The site on this DUF7508 domain-containing protein from Chloroflexota posed a mixed chemical problem. Its helices and loops set aromatic and aliphatic side chains beside amides, charges and exposed backbone, so a nanobody had to cover greasy surface without stranding polar groups.

Target sequence: MPLRKPWTVWDDSVSSKSIPGAMGVYELADEHQQLLYIGKAGGRSPFGIRGELFRHFSTSERLAAENWTHPRMGEDLPAIAGRARYFRYEVNHQYYSRWIELLTRHNEDYGTLPPANLQDPEQPPRLGRYHWKSEGL

Starting nanobody: DVQLQASGGGSVQAGGSLRLSCVASQNIFSVSVSGWYRQVPGSQRERVALILFDYGKYAGSVEGRFTISRDNAKNSIYLQMNNLKPEDSAVYYCRARQGNDYWGQGTQVTVSS

Backbone model:
């Protein structure tokens, strides 16, 4: 099941309180609403989905005003940096399996992962096995 | 164009083990959703296991008995099949999807009771 949320443009009206600090998944798109990246926010993501989205879109100066720091602040993948204009997200405590599901579906539908996911060096945990019925893929 | 070659099939008694290998002619498994499917004559191919990065997903009928893995240095994915049952008998095909669908030629697994 893909994300069924409308795209939201990132602009100065986006406040930290409008985005939940919860676990989940998110997507980034370019100015034409073409998918660039499918991301996750879990136990190692300070402030959850909020922290991940702010690190992609905001300068370190704005996040300092929010009184927190993200480990990857100021660094982003070439396919995201300067290109991301839209975002959407889903709060989901089973964020890791949901993230894999979204990536797998994208690969089935489009024949490849999103461009920034092809650049992402992040590796899944070795114990990320998920039970799944035949025909359910 | 990518070519996949499957191997490691054979005949075993129920409760036995086999390890299937799928070798690609170029680096494809690090950037694709890949996996193993199986087919019994007269039926459609069914998904057995998928791998994305190092995360494996399994059909319910093989969960806990089969393990999918990847070795990027050898351009290979593997399927370790333990505690085999007669209903696991099939031709096993590897697949990688990157632009096109690439399929191995198949390797026969036969499990006798």
């Amino acid at each position: 099941m893909p994300l069924r949320k409308p795209w939201t443009v990132w602009d100065d009206s986006v406040s930290s309180k409008s985005i939940p600090g919860a676990m989940g998944v998110y997507e980034l798109a370019d100015e034409h609403q073409q998918l660039l990246y499918i991301g996750k926010a879990g136990g190692r993501s300070p402030f959850g989905i909020r922290g991940e989205l702010f690190r992609h879109f905001s300068t370190s100066e704005r996040l300092a005003a929010e009184n927190w720091t993200h480990p990857r602040m100021g660094e982003d993948l070439p396919a995201i940096a300067g290109r991301a204009r839209y975002f959407r997200y889903e709060v989901n405590h089973q964020y890791y399996s949901r993230w894999i599901e979204l990536l797998t579906r994208h690969n089935e539908d489009y024949g490849t992962l999103p461009p920034a996911n092809l650049q992402d060096p992040e590796q899944p945990p070795r114990l990320g096995r998920y039970h799944w019925k035949s025909e359910g893929l | 164009d990518v070519q996949l070659q499957a191997s490691g099939g054979g005949s075993v008694q129920a409760g036995g083990s086999l390890r299937l290998s799928c070798v690609a002619s170029q680096n494809i498994f690090s950037v694709s959703v890949s996996g193993w499917y199986r087919q019994v004559p007269g039926s459609q191919r069914e998904r057995v296991a998928l791998i994305l990065f190092d995360y494996g997903k399994y059909a319910g009928s093989v969960e806990g008995r089969f393990t999918i893995s990847r070795d990027n240095a050898k351009n290979s994915i593997y399927l370790q099949m333990n505690n085999l049952k007669p209903e696991d008998s099939a031709v096993y095909y590897c697949r990688a999807r990157q632009g096109n669908d690439y399929w191995g030629q198949g390797t026969q697994v036969t499990v006798s009771s």

All structures here were computed, and every outcome reflects a predicted interface score rather than a measured affinity. Numbering runs sequentially along each chain, not by an antibody scheme. Each mutant of the nanobody was compared with the baseline, the best design up to that point.

The first mutation was leucine 50 to methionine, in CDR2, and predicted affinity rose. The leucine had rested against target Trp132; in a shifted pose, the methionine reached target Thr104 and Leu137, while binder Lys57 also gained Leu137. A longer, more flexible chain may have suited this arrangement. This mutant became the baseline.

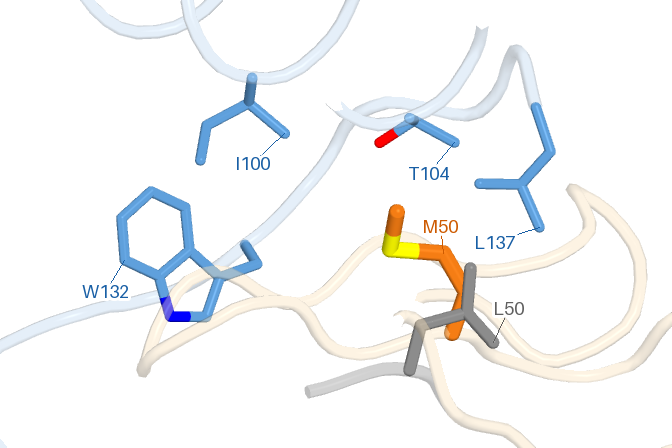
Leucine 50 to methionine near target Thr104, Trp132 and Leu137, with the old side chain gray, the new one orange and target residues blue. Each close-up shows one of several predicted models, with close polar atoms joined by dashes; some don't hold up in repeat predictions, and the text doesn't count them.

Methionine 50 to leucine, aspartate 54 to tryptophan and glycine 99 to histidine together left predicted affinity about level. The tryptophan lay along target Gln123, Pro124 and Pro125, and the histidine added target Thr112 while keeping the backbone hydrogen bond to Gly111. However, position 50 lost Leu137 and binder Gln98 lost its hydrogen bond to Thr112. Gains and losses may have cancelled, and the baseline stayed.

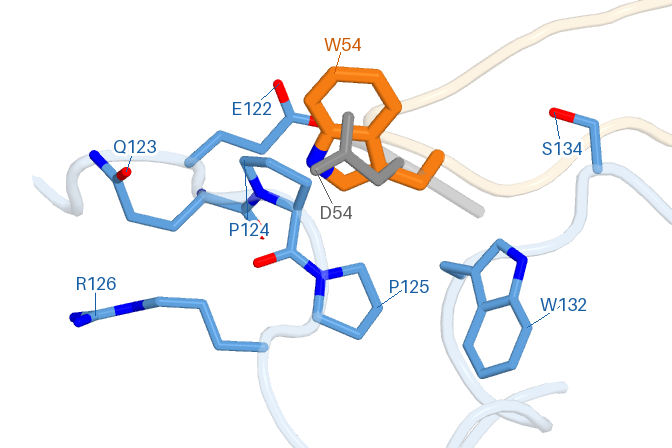
Aspartate 54 to tryptophan beside target Gln123, Pro124 and Pro125.

Glycine 56 to phenylalanine had a strongly negative predicted effect. The CDR2 glycine had only grazed target Trp132, and the mutant could not be placed reliably. Perhaps the ring lacked room, or the loop needed glycine's backbone freedom.

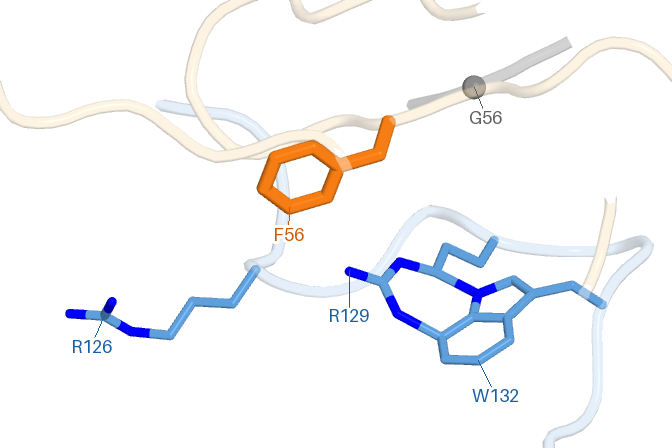
Glycine 56 to phenylalanine near target Arg129 and Trp132.

Tyrosine 58 to isoleucine, alanine 59 to leucine and arginine 97 to glycine made a mutant far inferior by the score, with no dependable pose. In the baseline, Tyr58 had leaned on target Trp132, and Arg97 in CDR3 had hydrogen-bonded to the backbone of target Asn107 and Glu108. Either loss could have mattered, although Ala59, with no steady contact, could not be cleared.

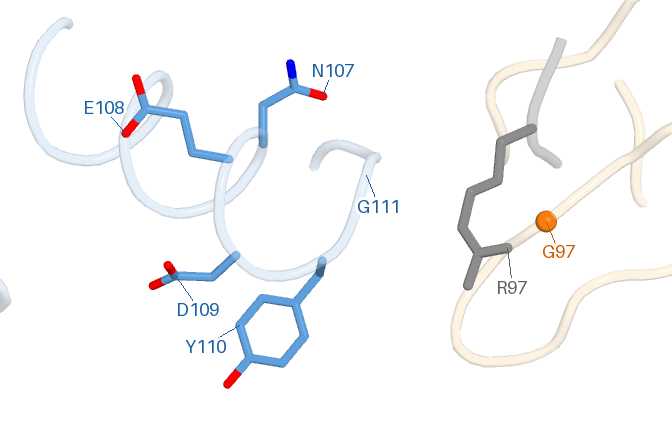
Arginine 97 to glycine beside target Asn107, Glu108 and Gly111.

With aspartate 54 to histidine, arginine 95 to leucine and glutamine 98 to aspartate, predicted affinity fell sharply. The placement became uncertain. Leucine could not replace the salt bridge from Arg95 to target Glu108, and Gln98's hydrogen bond to target Thr112 was also at stake, but neither change was isolated.

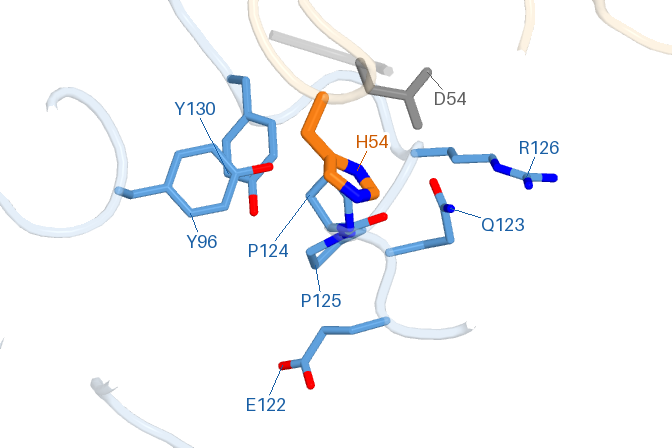
Aspartate 54 to histidine, laid onto the earlier pose, near target Pro124 and Pro125.

Leucine 52 to valine, phenylalanine 53 to tryptophan and arginine 97 to threonine also lowered predicted affinity greatly, leaving no trustworthy pose. Leu52 and Phe53 had covered the target's hydrophobic patch of Trp99, Ile100, Leu103 and Leu113. Shortening one and enlarging the other may have spoiled that fit, though Arg97 was removed too.

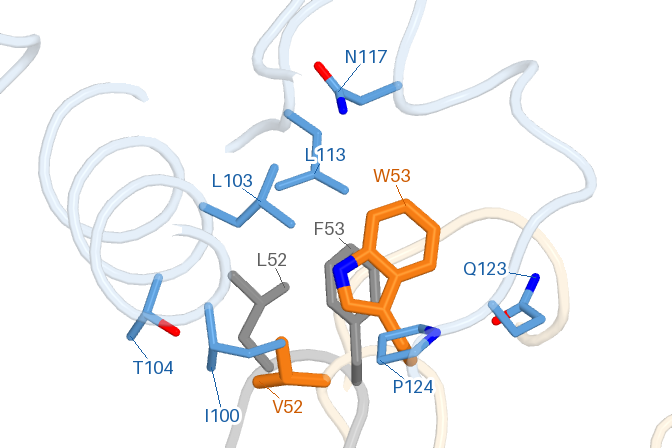
Phenylalanine 53 to tryptophan and leucine 52 to valine near target Ile100, Leu103 and Leu113.

For arginine 97 to glutamate alone, the predicted effect was strongly negative. No convincing complex emerged. The arginine had addressed backbone groups at the end of a target helix, where exposed carbonyls generally welcome a positive hydrogen-bond donor. A carboxylate offered no such donor and would probably be repelled by target Glu108.

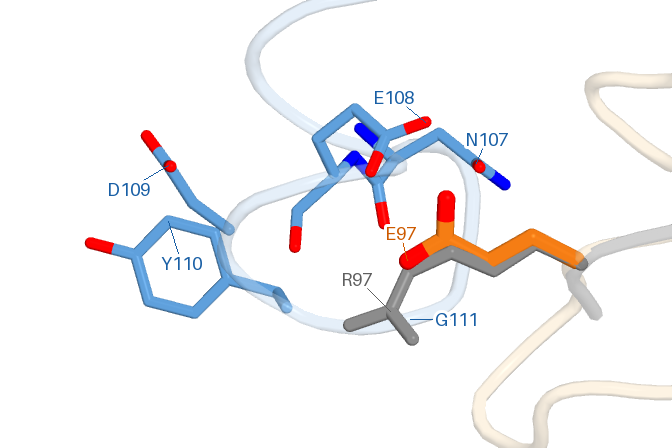
Arginine 97 to glutamate, laid onto the earlier pose, beside target Asn107, Glu108 and Asp109.

Glycine 56 to lysine was inferior by the score, though less drastically than phenylalanine. Again the pose was unresolved. Since both a flexible, charged chain and a rigid ring did poorly near target Trp132, the likelier problem was having a side chain at all.

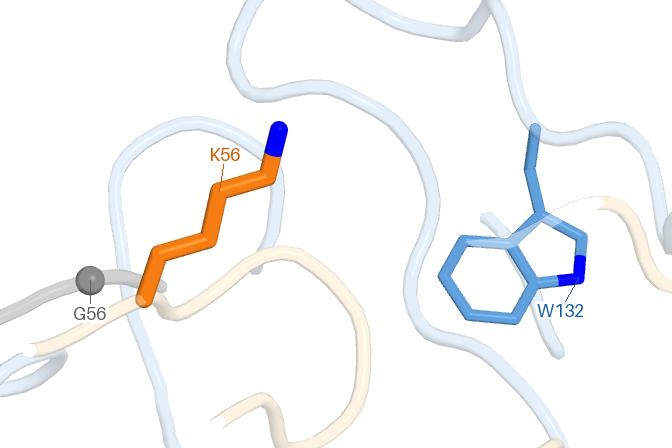
Glycine 56 to lysine near target Trp132.

Lysine 57 to arginine, tyrosine 58 to methionine and arginine 97 to histidine brought a large fall in predicted affinity. They altered the residues touching target Leu137, Trp132 and the helix end all at once. With no reliable model of the complex, the loss could not be apportioned.

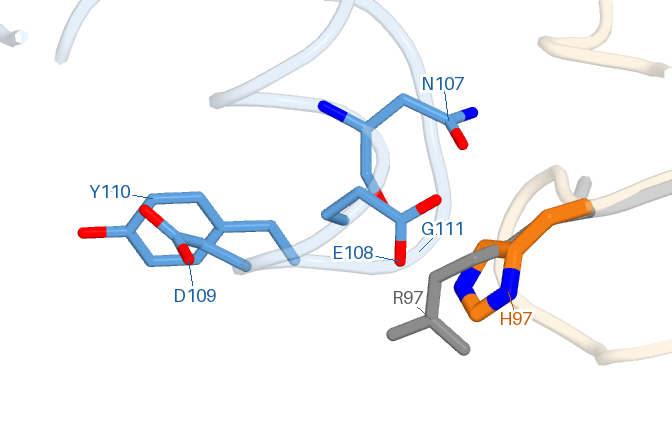
Arginine 97 to histidine, laid onto the earlier pose, near target Asn107, Glu108 and Gly111.

The mutant combining phenylalanine 53 to tyrosine, glycine 56 to isoleucine and alanine 59 to valine was far inferior by the score and had no well-defined position. Given the earlier single mutations, replacing Gly56 was the leading suspect, so little could be learned about tyrosine against target Trp99 and Leu113.

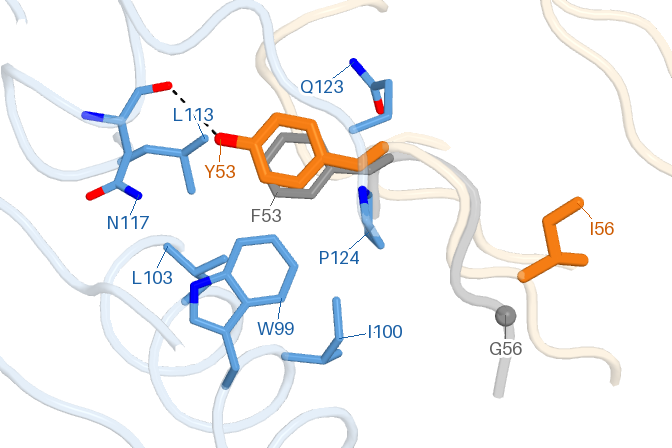
Phenylalanine 53 to tyrosine and glycine 56 to isoleucine, with target Trp99, Leu103 and Leu113.

Phenylalanine 53 to arginine, arginine 97 to histidine and glycine 99 to alanine had a negative predicted effect. Arg53 kept target Trp99, traded Leu113 for Ile100, bonded to the Asn117 backbone and formed a salt bridge with Glu122. Ala99 preserved the backbone bond to target Gly111. His97, however, no longer donated side-chain bonds to the helix end, and binder Arg95 lost its salt bridge to Glu108. The new polar contacts apparently did not repay these losses.

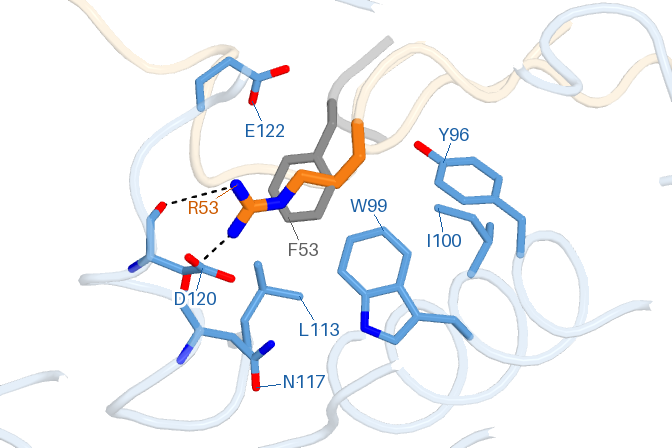
Phenylalanine 53 to arginine among target Trp99, Ile100, Asn117 and Glu122.

With valine 33 to alanine, phenylalanine 53 to tyrosine and lysine 57 to glutamine, predicted affinity rose. The pose shifted, and Ala33 in CDR1 kept target Thr104 and Asn107 while adding a backbone hydrogen bond to Asn107, perhaps because the smaller residue allowed a closer approach. Tyr53 met target Trp99, Ile100, Leu103 and Glu122, a mixed surface suited to a ring with a polar tip. Gln57 exchanged target Leu137 for a hydrogen bond to Thr104. Credit could not be divided, and all three were carried into the new baseline.

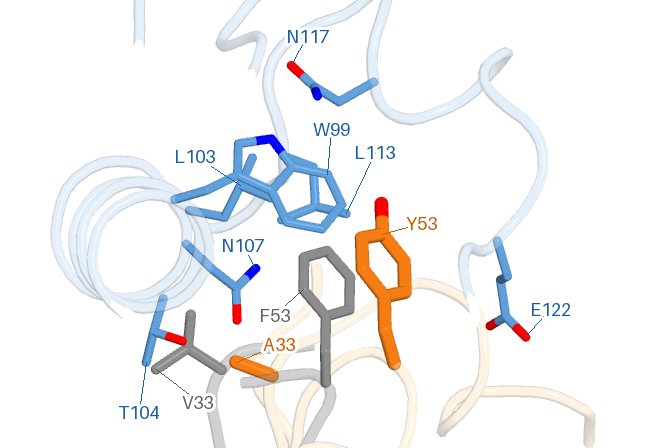
Phenylalanine 53 to tyrosine and valine 33 to alanine, with target Trp99, Leu103, Thr104 and Asn107.

Tyrosine 55 to valine lowered predicted affinity. The valine still touched target Tyr96 and Ile100 but not Ser97, and binder Tyr53 lost Ile100. The smaller side chain probably left this surface less well covered.

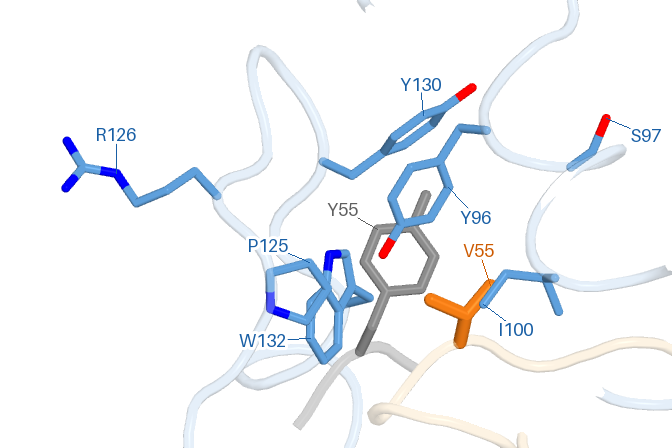
Tyrosine 55 to valine beside target Tyr96, Ser97 and Ile100.

Valine 31 to threonine made no appreciable difference to the score. Both similarly shaped residues only skimmed target Leu113 and Leu118, so the hydroxyl presumably had little to gain or disturb. The baseline kept valine.

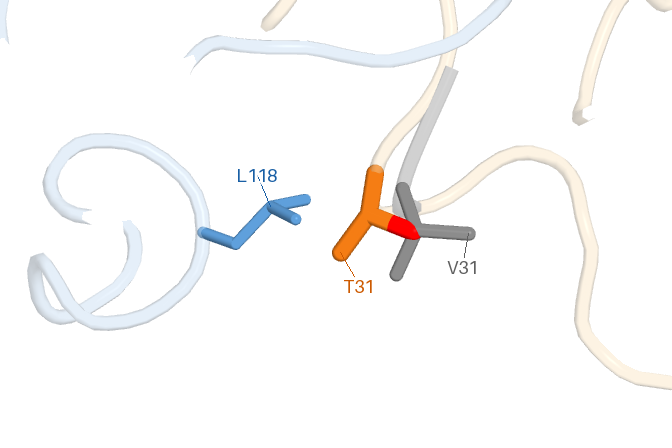
Valine 31 to threonine near target Leu118.

Methionine 50 to leucine, now alone, was essentially neutral in predicted affinity. In this baseline the methionine merely brushed target Thr104, Glu108 and Leu137, and the leucine, in a shifted pose, brushed only Thr104. Methionine's earlier advantage seemed to depend on its surroundings, though it stayed in the baseline.

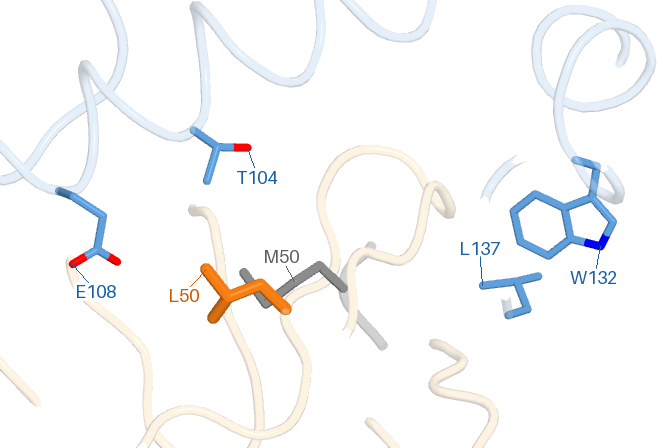
Methionine 50 to leucine, with target Thr104, Glu108, Trp132 and Leu137.

Serine 30 to lysine, alanine 33 to glutamine and leucine 52 to methionine had a strongly negative predicted effect, and the docking became unreliable. Ser30 had made no steady contact, whereas Ala33 and Leu52 had sat against the target helix bearing Ile100 and Asn107. Crowding there was plausible but unproven.

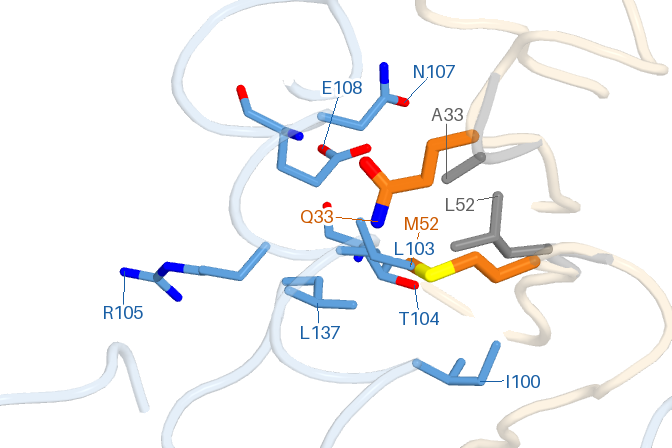
Leucine 52 to methionine and alanine 33 to glutamine, laid onto the earlier pose, near target Ile100, Thr104 and Asn107.

Predicted affinity fell steeply with aspartate 54 to glutamate, glutamine 57 to valine and glutamine 98 to arginine. No credible pose remained. Valine could not reproduce Gln57's hydrogen bond to target Thr104, but the other two positions had been only lightly engaged, and the contacts did not explain so large a drop.

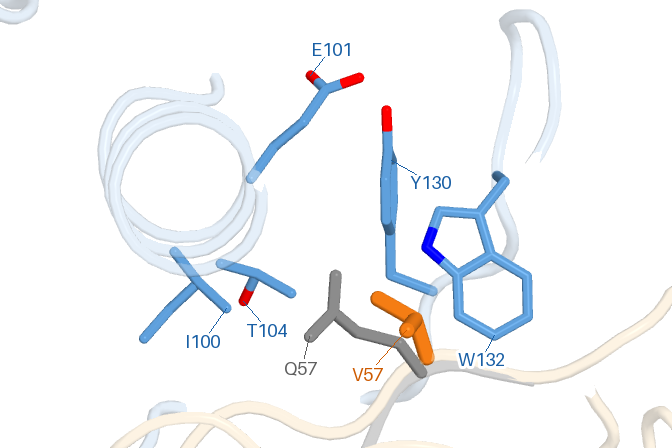
Glutamine 57 to valine, laid onto the earlier pose, near target Ile100, Thr104 and Trp132.

Methionine 50 to leucine, aspartate 54 to arginine and tyrosine 55 to valine produced a mutant superior by the score. Leu50 settled against target Trp132, Arg54 lay on Pro124, and Val55 added Tyr130 to Tyr96 and Ile100. Binder Val31 also gained target Leu118, although Tyr53 lost Ile100. Singly, the leucine had been neutral and the valine unfavorable, which suggested a benefit from the arginine or from the combination. All three were kept.

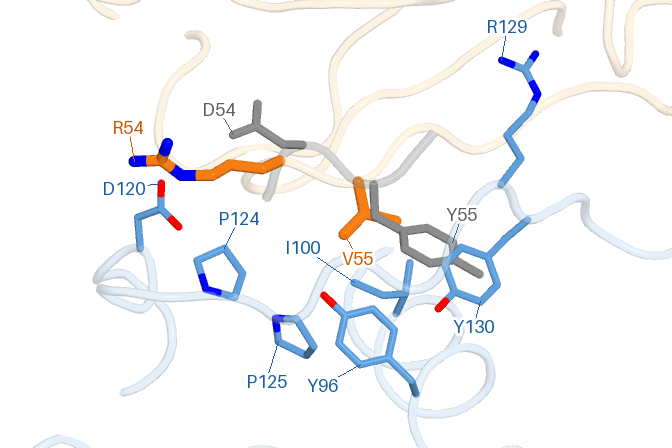
Tyrosine 55 to valine and aspartate 54 to arginine, with target Tyr96, Ile100, Pro124 and Tyr130.

That mutant was the best overall, far superior to the start by the score, though its predicted interface was only moderately confident. It differed from the start by Ala33, Tyr53, Arg54, Val55 and Gln57.

Final nanobody: DVQLQASGGGSVQAGGSLRLSCVASQNIFSVSASGWYRQVPGSQRERVALILYRVGQYAGSVEGRFTISRDNAKNSIYLQMNNLKPEDSAVYYCRARQGNDYWGQGTQVTVSS

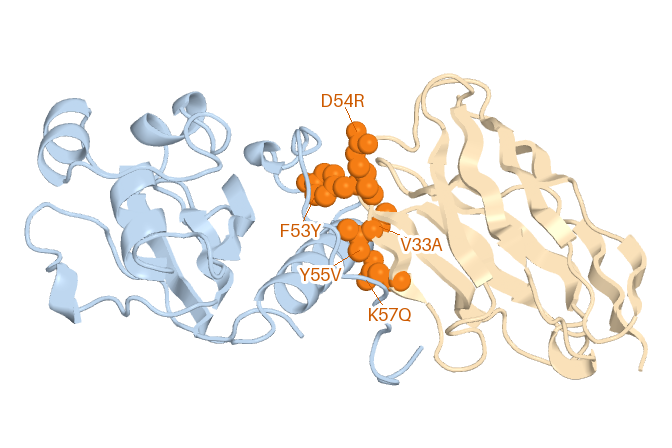
The whole final complex, with the target pale blue, the binder pale orange and side chains that differ from the start as orange spheres.

The predictions favored a hydrophobic CDR2 core with polar anchors around it. Binder Leu52 and Tyr53 covered the target patch of Trp99, Ile100, Leu103 and Leu113, with the tyrosine also bonding to the Asn117 backbone. A small Ala33 and a hydrogen-bonding Gln57 suited target Asn107 and Thr104, while binder Arg47, Leu50 and Ala59 flanked Trp132. Positive side chains were preferred at the helix end, with binder Arg95 pairing with Glu108 and Arg97 bonding to the backbone. In the final model, framework Glu63 and Arg70 added salt bridges to target Arg129 and Asp120, though neither was varied. Binder positions 50 and 55 took hydrophobic residues whose best size depended on their neighbors. The predictions argued most clearly against replacing Gly56 or putting an acid at position 97, and no mutant that gave up Arg97 matched its baseline.